A phenylalanine on one of the target's helices lay at the centre of this site, with a proline beside it and a histidine and several acidic residues nearby. The target was a bacterial DNA polymerase beta domain region, and the binder was a nanobody, numbered here sequentially along its chain. All structures and shifts in binding came from computation, not experiment.

Target sequence: MVKKIDSRVKNTIMEYISKLKKEINVIDVYLFGSYAKGNYHNDSDIDIAVISDQFKGDCIEDRLLLMRLRRDIDLRIEPHPFRPEDFTDEDPFVKEIKEYGIRIPF

Starting nanobody: QVQLQESGGGLVQPGGSLRLSCAASGFTFSNYRMSWVRQAPGEGREWVSSIFRGGGSTYYADSVKGRFTIARDNVKNTLYLLMDSLKSDDTAVYYCARPGFAGERISWGQGTQVTVSS

Co-folded model of the target and the binder:
Amino acid sequence: MVKKIDSRVKNTIMEYISKLKKEINVIDVYLFGSYAKGNYHNDSDIDIAVISDQFKGDCIEDRLLLMRLRRDIDLRIEPHPFRPEDFTDEDPFVKEIKEYGIRIPF
Amino acid sequence: QVQLQESGGGLVQPGGSLRLSCAASGFTFSNYRMSWVRQAPGEGREWVSSIFRGGGSTYYADSVKGRFTIARDNVKNTLYLLMDSLKSDDTAVYYCARPGFAGERISWGQGTQVTVSS
Repeated sequence: MVKKIDSRVKNTIMEYISKLKKEINVIDVYLFGSYAKGNYHNDSDIDIAVISDQFKGDCIEDRLLLMRLRRDIDLRIEPHPFRPEDFTDEDPFVKEIKEYGIRIPF
Repeated sequence: QVQLQESGGGLVQPGGSLRLSCAASGFTFSNYRMSWVRQAPGEGREWVSSIFRGGGSTYYADSVKGRFTIARDNVKNTLYLLMDSLKSDDTAVYYCARPGFAGERISWGQGTQVTVSS
């Protein structure tokens, strides 16, 4: 798992998680998309799923919080908020993230 | 009542093209991420593509990347899947899906059959 992530990308993700934890209860984080697959380029989004029981359900407020917090860290970060009850295998997109994404320990 | 109705499937030759549509009603379509999922005979469901609310963030399974395009029209409440360079492996029933949020259940359409055969 750790060997699939560029150390600079991992460090920016960890810095973001540290900032998130000051604002919300972060349950899990998954990297997905091109950075999880290793086929990214300089302009690629760093797609992360952020799971918190304090999100209202992928609403504008949840998204705006996450986007505000990346601003001083790395603008490539594309955060995706999920409540824990919505981050289940019943949703095929979530299943894809869990199976082929990279869970980020913190 | 959440309703999702797929259309546009059919029989097509390899290399051909199809455009699938999913008409959505009973919810605020523009607030939801939408997905296409397919199921071939005797197989489980395979995620194909997702598109986020504003249409800017799109994601594809490796098996369809470069050949399929997901799109949405938030005025017409319609989700699309533009399918090019179709292969026999693309033969499946295609479903559109709306995720559940805040305890809601995921909603599925009835499906539309795509058959790629020479």

That phenylalanine, target F93, initially touched binder residues R33, W47, S50, F52 and Y59. The starting nanobody served as the first lead.

## Variant 1: R33S

The binder with R33S roughly matched the current lead in predicted binding and was set aside. In CDR1, arginine had formed a salt bridge with target D91 and rested against F93, whereas serine held no lasting contact. The pose shifted, costing binder Y59 some contacts but adding others with target E90, D91 and P92, which may have compensated.

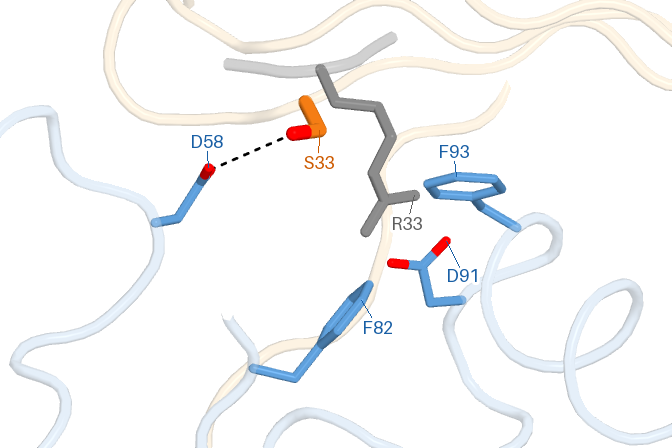
R33S, with the old side chain gray, the new one orange, and target residues including D91 and F93 blue. Dashes in these pictures mark polar contacts in a single prediction; the text counts only contacts that most of the models share.

## Variant 2: A102G

The A102G variant was predicted to bind more avidly than the current lead, and replaced it. This CDR3 position kept its backbone hydrogen bond to target D86, and binder G103 added another. Glycine's flexibility probably let the loop offer more of its backbone to the carboxylate.

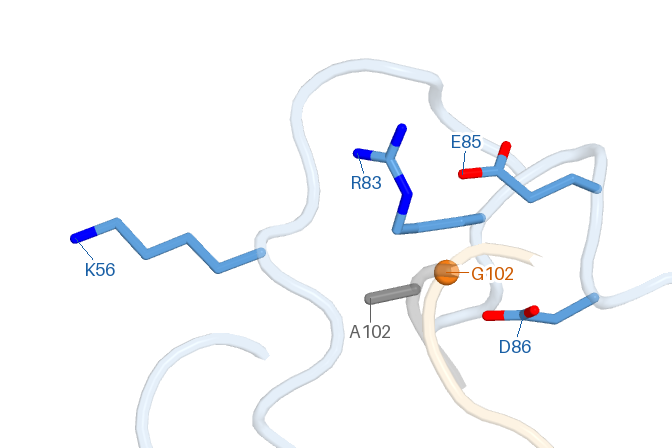
A102G beside target R83, E85 and D86.

## Variant 3: R33Y/R53P/S57T

Introducing R33Y/R53P/S57T improved computed binding, and all three were carried forward. Y33 replaced the salt bridge to target D91 with a hydrogen bond and reached F82 as well as F93. In CDR2, P53 gave up a salt bridge to target D58 and lay against C59 and I60, while T57 turned a glancing contact with target E78 into packing and a hydrogen bond. Binder N31 also met target I60. This variant alone could not apportion the credit.

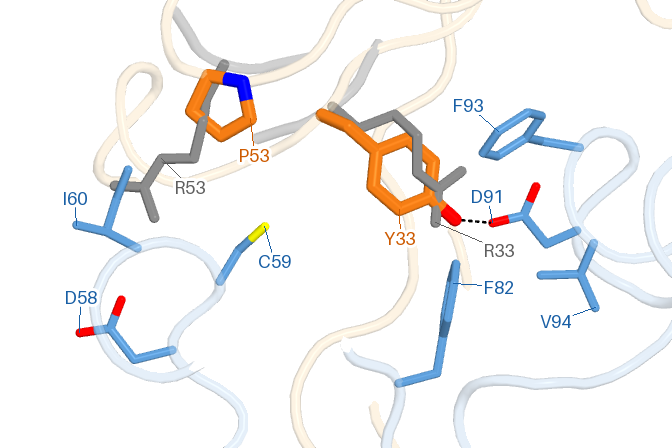
R33Y and R53P among target C59, I60, F82, D91 and F93.

## Variant 4: S50G

The binder with S50G was predicted to fall far short of the current lead. This CDR2 serine had sat against target F93. Glycine yielded no reliable model of the complex, so lost packing or a loosened backbone could only be suspected.

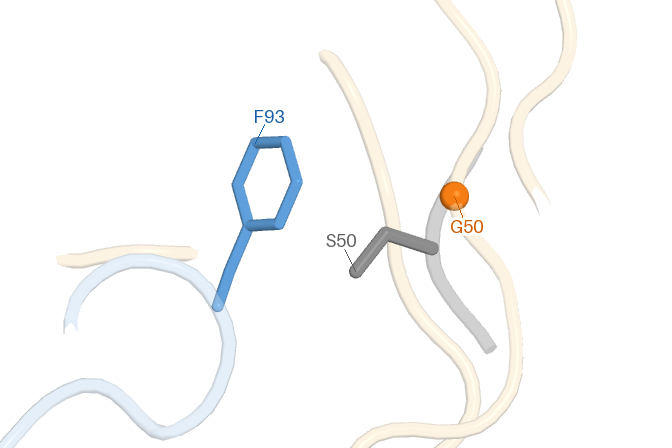
S50G next to target F93.

## Variant 5: T57Y

The T57Y variant was expected to bind less avidly than the current lead. Tyrosine still hydrogen-bonded to target E78 and also reached D45, but binder P53 lost its packing with target I60, as did Y59 with target H80. The larger ring may have displaced its neighbours.

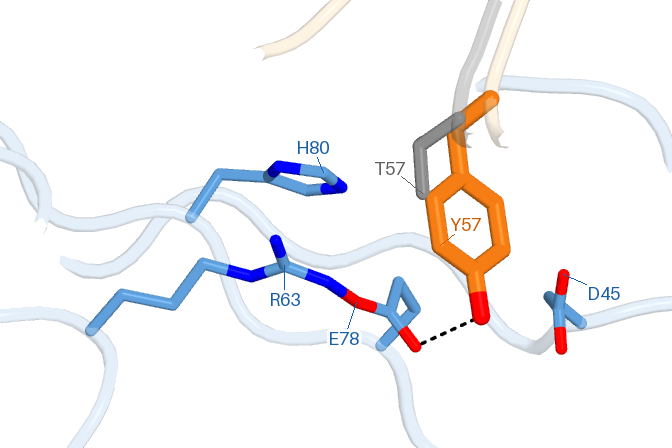
T57Y with target D45, E78 and H80.

## Variant 6: Y59H

Introducing Y59H brought a steep decline in predicted binding. Histidine at this CDR2 position still touched target F32, D47, H80 and F93 and hydrogen-bonded to H80, but the bond to D47 vanished. The shorter side chain probably could not stand in for tyrosine's hydroxyl.

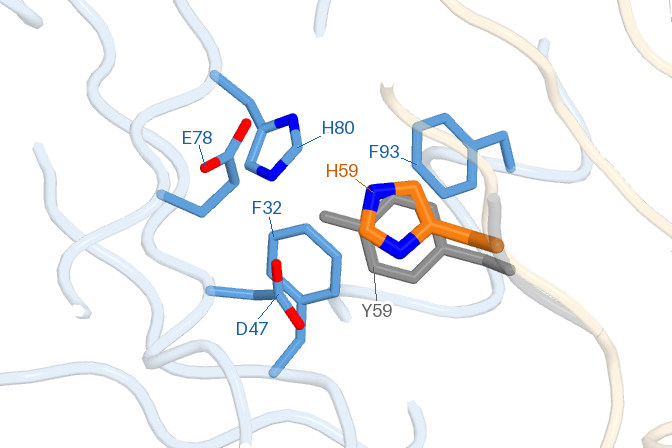
Y59H amid target F32, D47, H80 and F93.

## Variant 7: G100R/F101Y/I106V

The binder with G100R/F101Y/I106V, all in CDR3, underperformed the current lead in the predictions. R100 gained a salt bridge to target D86 and a hydrogen bond to the E85 backbone. Y101 moved from target G57 and D58 to C59, and V106 touched target E90 as well as D91. These richer contacts did not explain the decline.

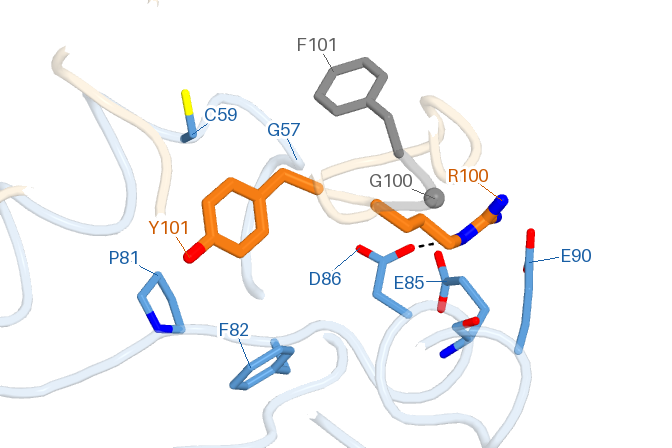
G100R and F101Y near target G57, C59, E85 and D86.

## Variant 8: F52H

The F52H variant was predicted to bind far less avidly than the current lead. In CDR2, phenylalanine had packed against target H80 and F93. Histidine hydrogen-bonded to target R63 and H80 but left F93, suggesting that polar bonds were a poor exchange for nonpolar packing.

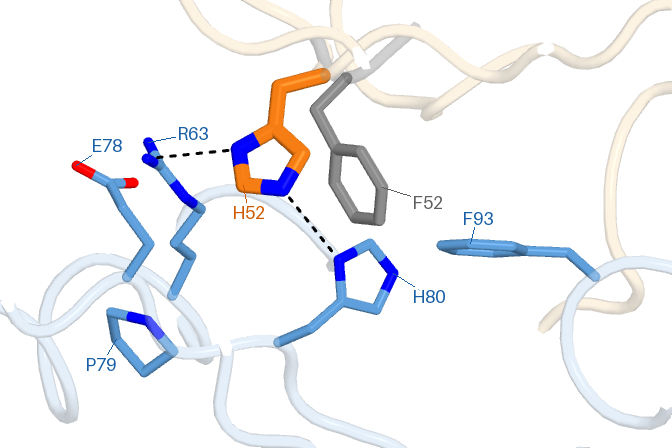
F52H beside target R63, H80 and F93.

## Variant 9: Y59L

With Y59L came a large drop in computed binding. Leucine retained the hydrophobic contacts with target F32 and F93 but lost D47 and H80, including both hydrogen bonds. Hydrophobic bulk alone seemed insufficient here.

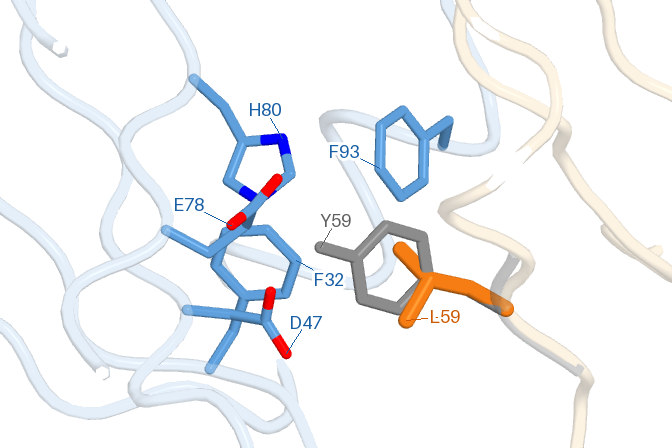
Y59L with target F32, D47, H80 and F93.

## Variant 10: Y33R

The binder with Y33R trailed the current lead in modelled affinity. Restoring arginine recovered the salt bridge to target D91 and kept F93, but lost F82, while binder P53 left target I60. This reversion isolated a benefit from Y33, plausibly because its ring reached both phenylalanines.

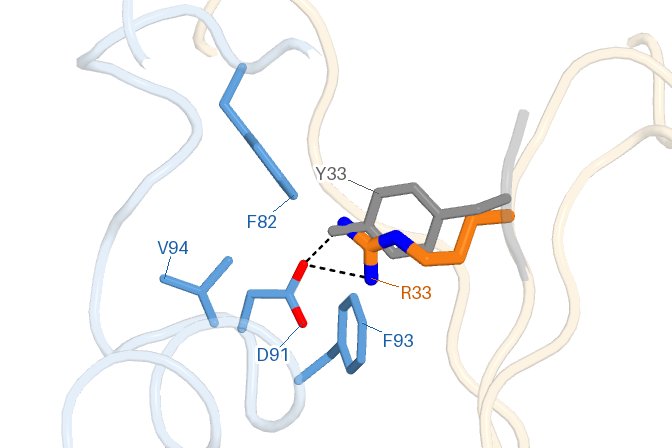
Y33R near target F82, D91 and F93.

## Variant 11: G102K

The G102K variant was expected to bind about as well as the current lead and was not adopted. The backbone hydrogen bond to target D86 persisted, and lysine added no contact. Glycine was therefore not essential, and flexibility alone seemed an incomplete explanation for its advantage over alanine.

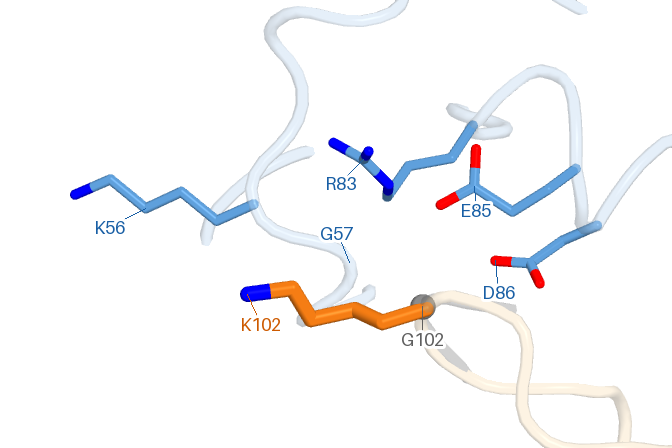
G102K alongside target E85 and D86.

## Variant 12: S30Q/F52M/G103D

Introducing S30Q/F52M/G103D sharply reduced predicted binding. In CDR1, Q30 lost a faint contact with target I60, which binder P53 also left. M52 still touched target H80 and F93, but D103 lost the backbone hydrogen bond to target D86. Repulsion between the aspartates was plausible, though no substitution could be blamed individually.

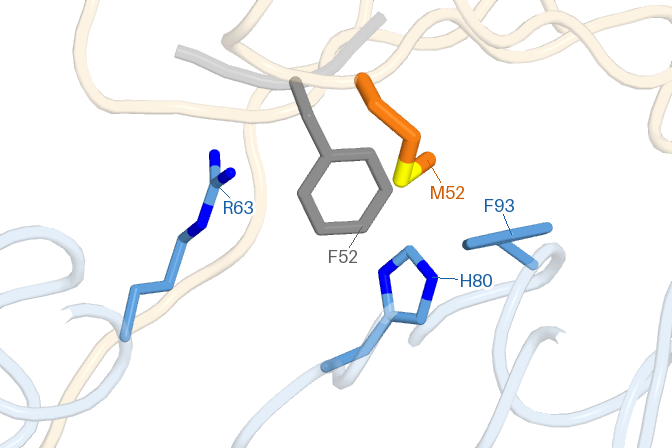
F52M with target R63, H80 and F93.

## Variant 13: S50M

The binder with S50M was predicted to underperform the current lead by a wide margin. Methionine touched target F93 as serine had, but binder F52 and Y59 both lost that ring, and Y59 also left target F32. Despite new contacts with target R63, the extra bulk apparently crowded out the aromatic packing.

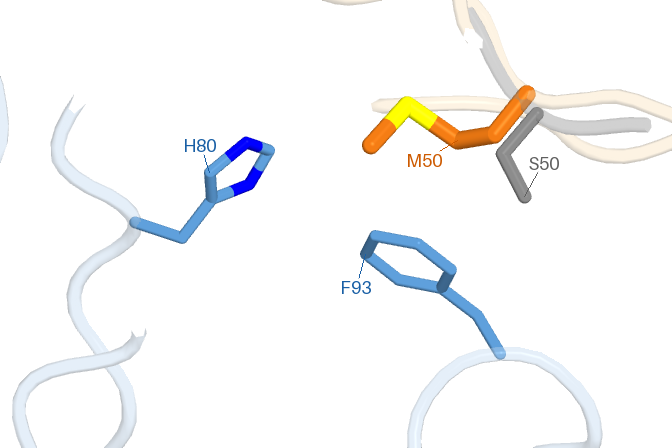
S50M beside target H80 and F93.

## Variant 14: F52N

The F52N variant was expected to bind much less avidly than the current lead. A small polar amide replaced the ring that had spanned target H80 and F93. Lost packing was a likely cause, but the modelled complex was too uncertain to show it.

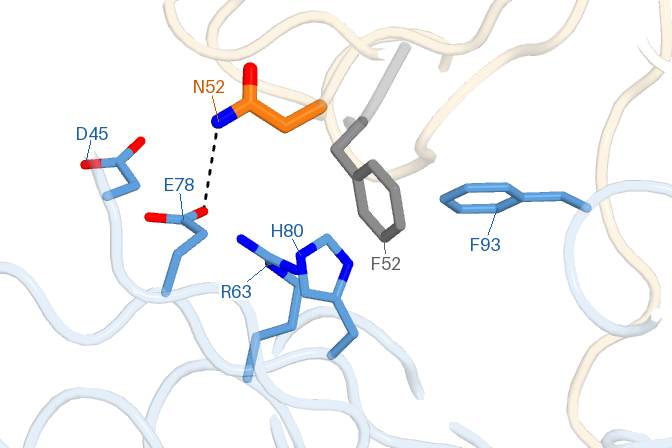
F52N near target R63, H80 and F93.

## Variant 15: T57Y/Y59N/F101Y

Combining T57Y/Y59N/F101Y produced a large decline in computed binding. Y57 traded the hydrogen bond to target E78 for one to D47, and Y101 exchanged target D58 for C59. N59 only grazed tyrosine's four partners, and binder F52 left target F93. The result echoed the other Y59 replacements without isolating a cause.

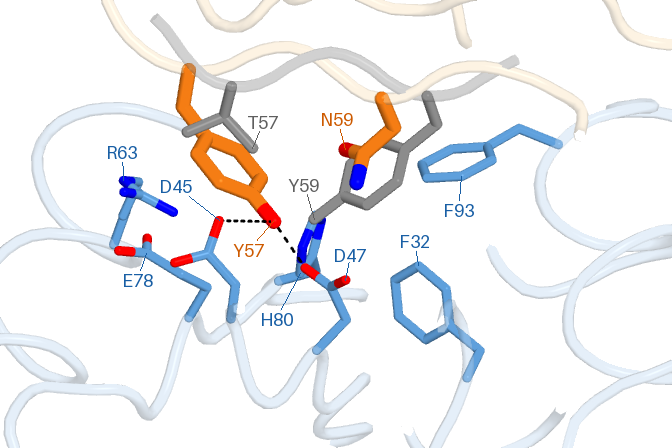
T57Y and Y59N among target F32, D47, E78, H80 and F93.

## Variant 16: S30V/T57Y/G100N

The binder with S30V/T57Y/G100N fell behind the current lead in predicted affinity. V30 made no stable contact, Y57 added target D45, and N100 packed against target D86 and hydrogen-bonded to T88. As with T57Y alone, binder Y59 lost its packing with target H80, perhaps outweighing those gains.

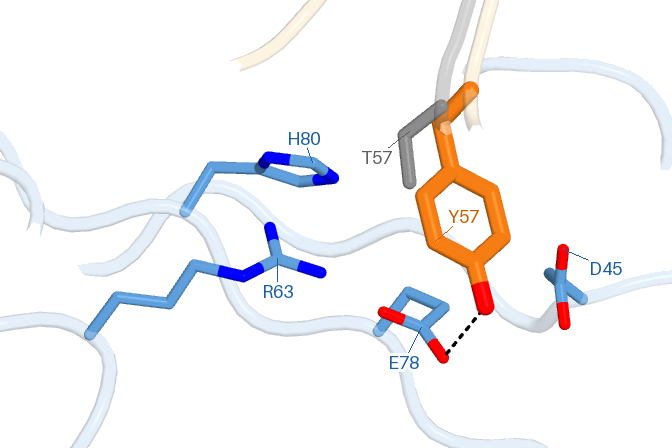
T57Y beside target D45, R63, E78 and H80.

## Variant 17: I106R

The I106R variant was predicted to bind far more weakly than the current lead. Isoleucine had rested against target D91, and arginine gave no dependable pose. Although the nearby acids might have welcomed its charge, the long side chain may not have fitted.

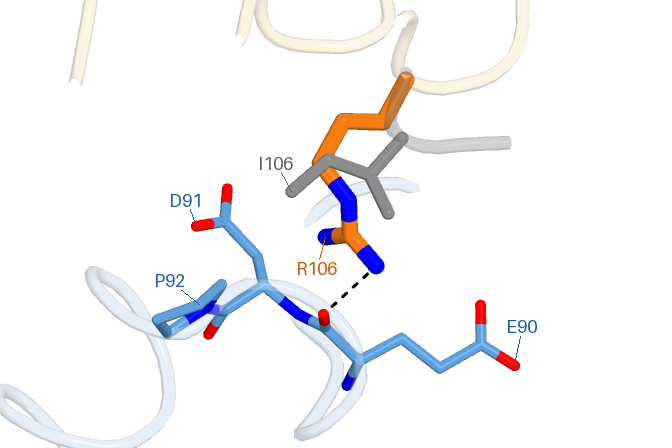
I106R near target E90, D91 and P92.

## Variant 18: F101R

Introducing F101R improved predicted binding, making this variant the current lead. Arginine lay against target C59 instead of G57 and D58, while binder N31 and P53 lost target I60. The contacts did not explain the gain. Positive charge may have suited the acidic surroundings, but no salt bridge appeared.

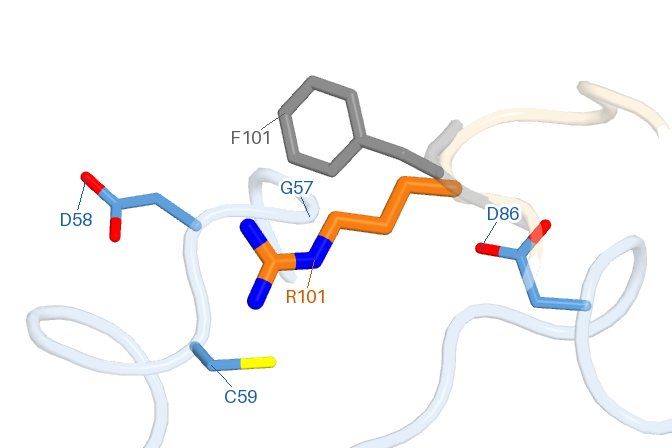
F101R with target G57, D58, C59 and D86.

## The resulting design

The best design carried R33Y/R53P/S57T/F101R/A102G. It was predicted to bind far better than the starting nanobody, with a confidently modelled interface.

Final sequence: QVQLQESGGGLVQPGGSLRLSCAASGFTFSNYYMSWVRQAPGEGREWVSSIFPGGGTTYYADSVKGRFTIARDNVKNTLYLLMDSLKSDDTAVYYCARPGRGGERISWGQGTQVTVSS

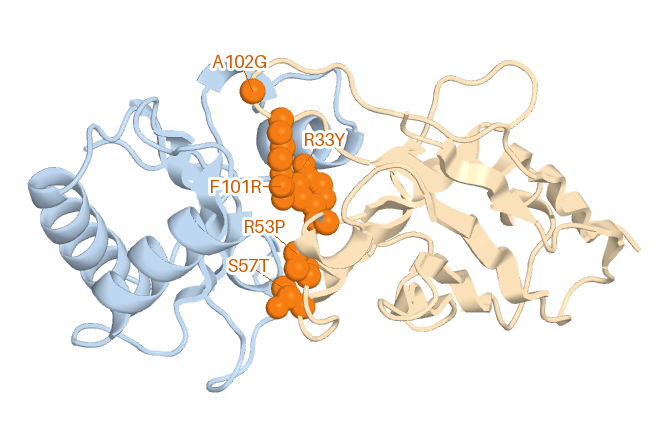
The whole final complex, with the target pale blue, the binder pale orange and the side chains changed from the start as orange spheres.

The predictions favored an aromatic cluster around target F93. Binder Y33 reached target F82 and D91, F52 spanned target H80 and F93, and Y59 combined packing with hydrogen bonds to target D47 and H80. Small side chains suited the neighbouring binder positions, with serine at 50 and threonine at 57. Framework residues V37, W47 and W108 covered target P92, although they were never varied.

In CDR3, the models favored backbone hydrogen bonds from positions 102 and 103 to target D86, arginine at 101, and isoleucine over arginine at 106. They argued against polar replacements for F52, smaller residues at 59, glycine or methionine at 50, a bulky ring at 57 and, more tentatively, an acid at 103. New contacts at the edge did not pay off in predicted binding when the central aromatic packing was disturbed.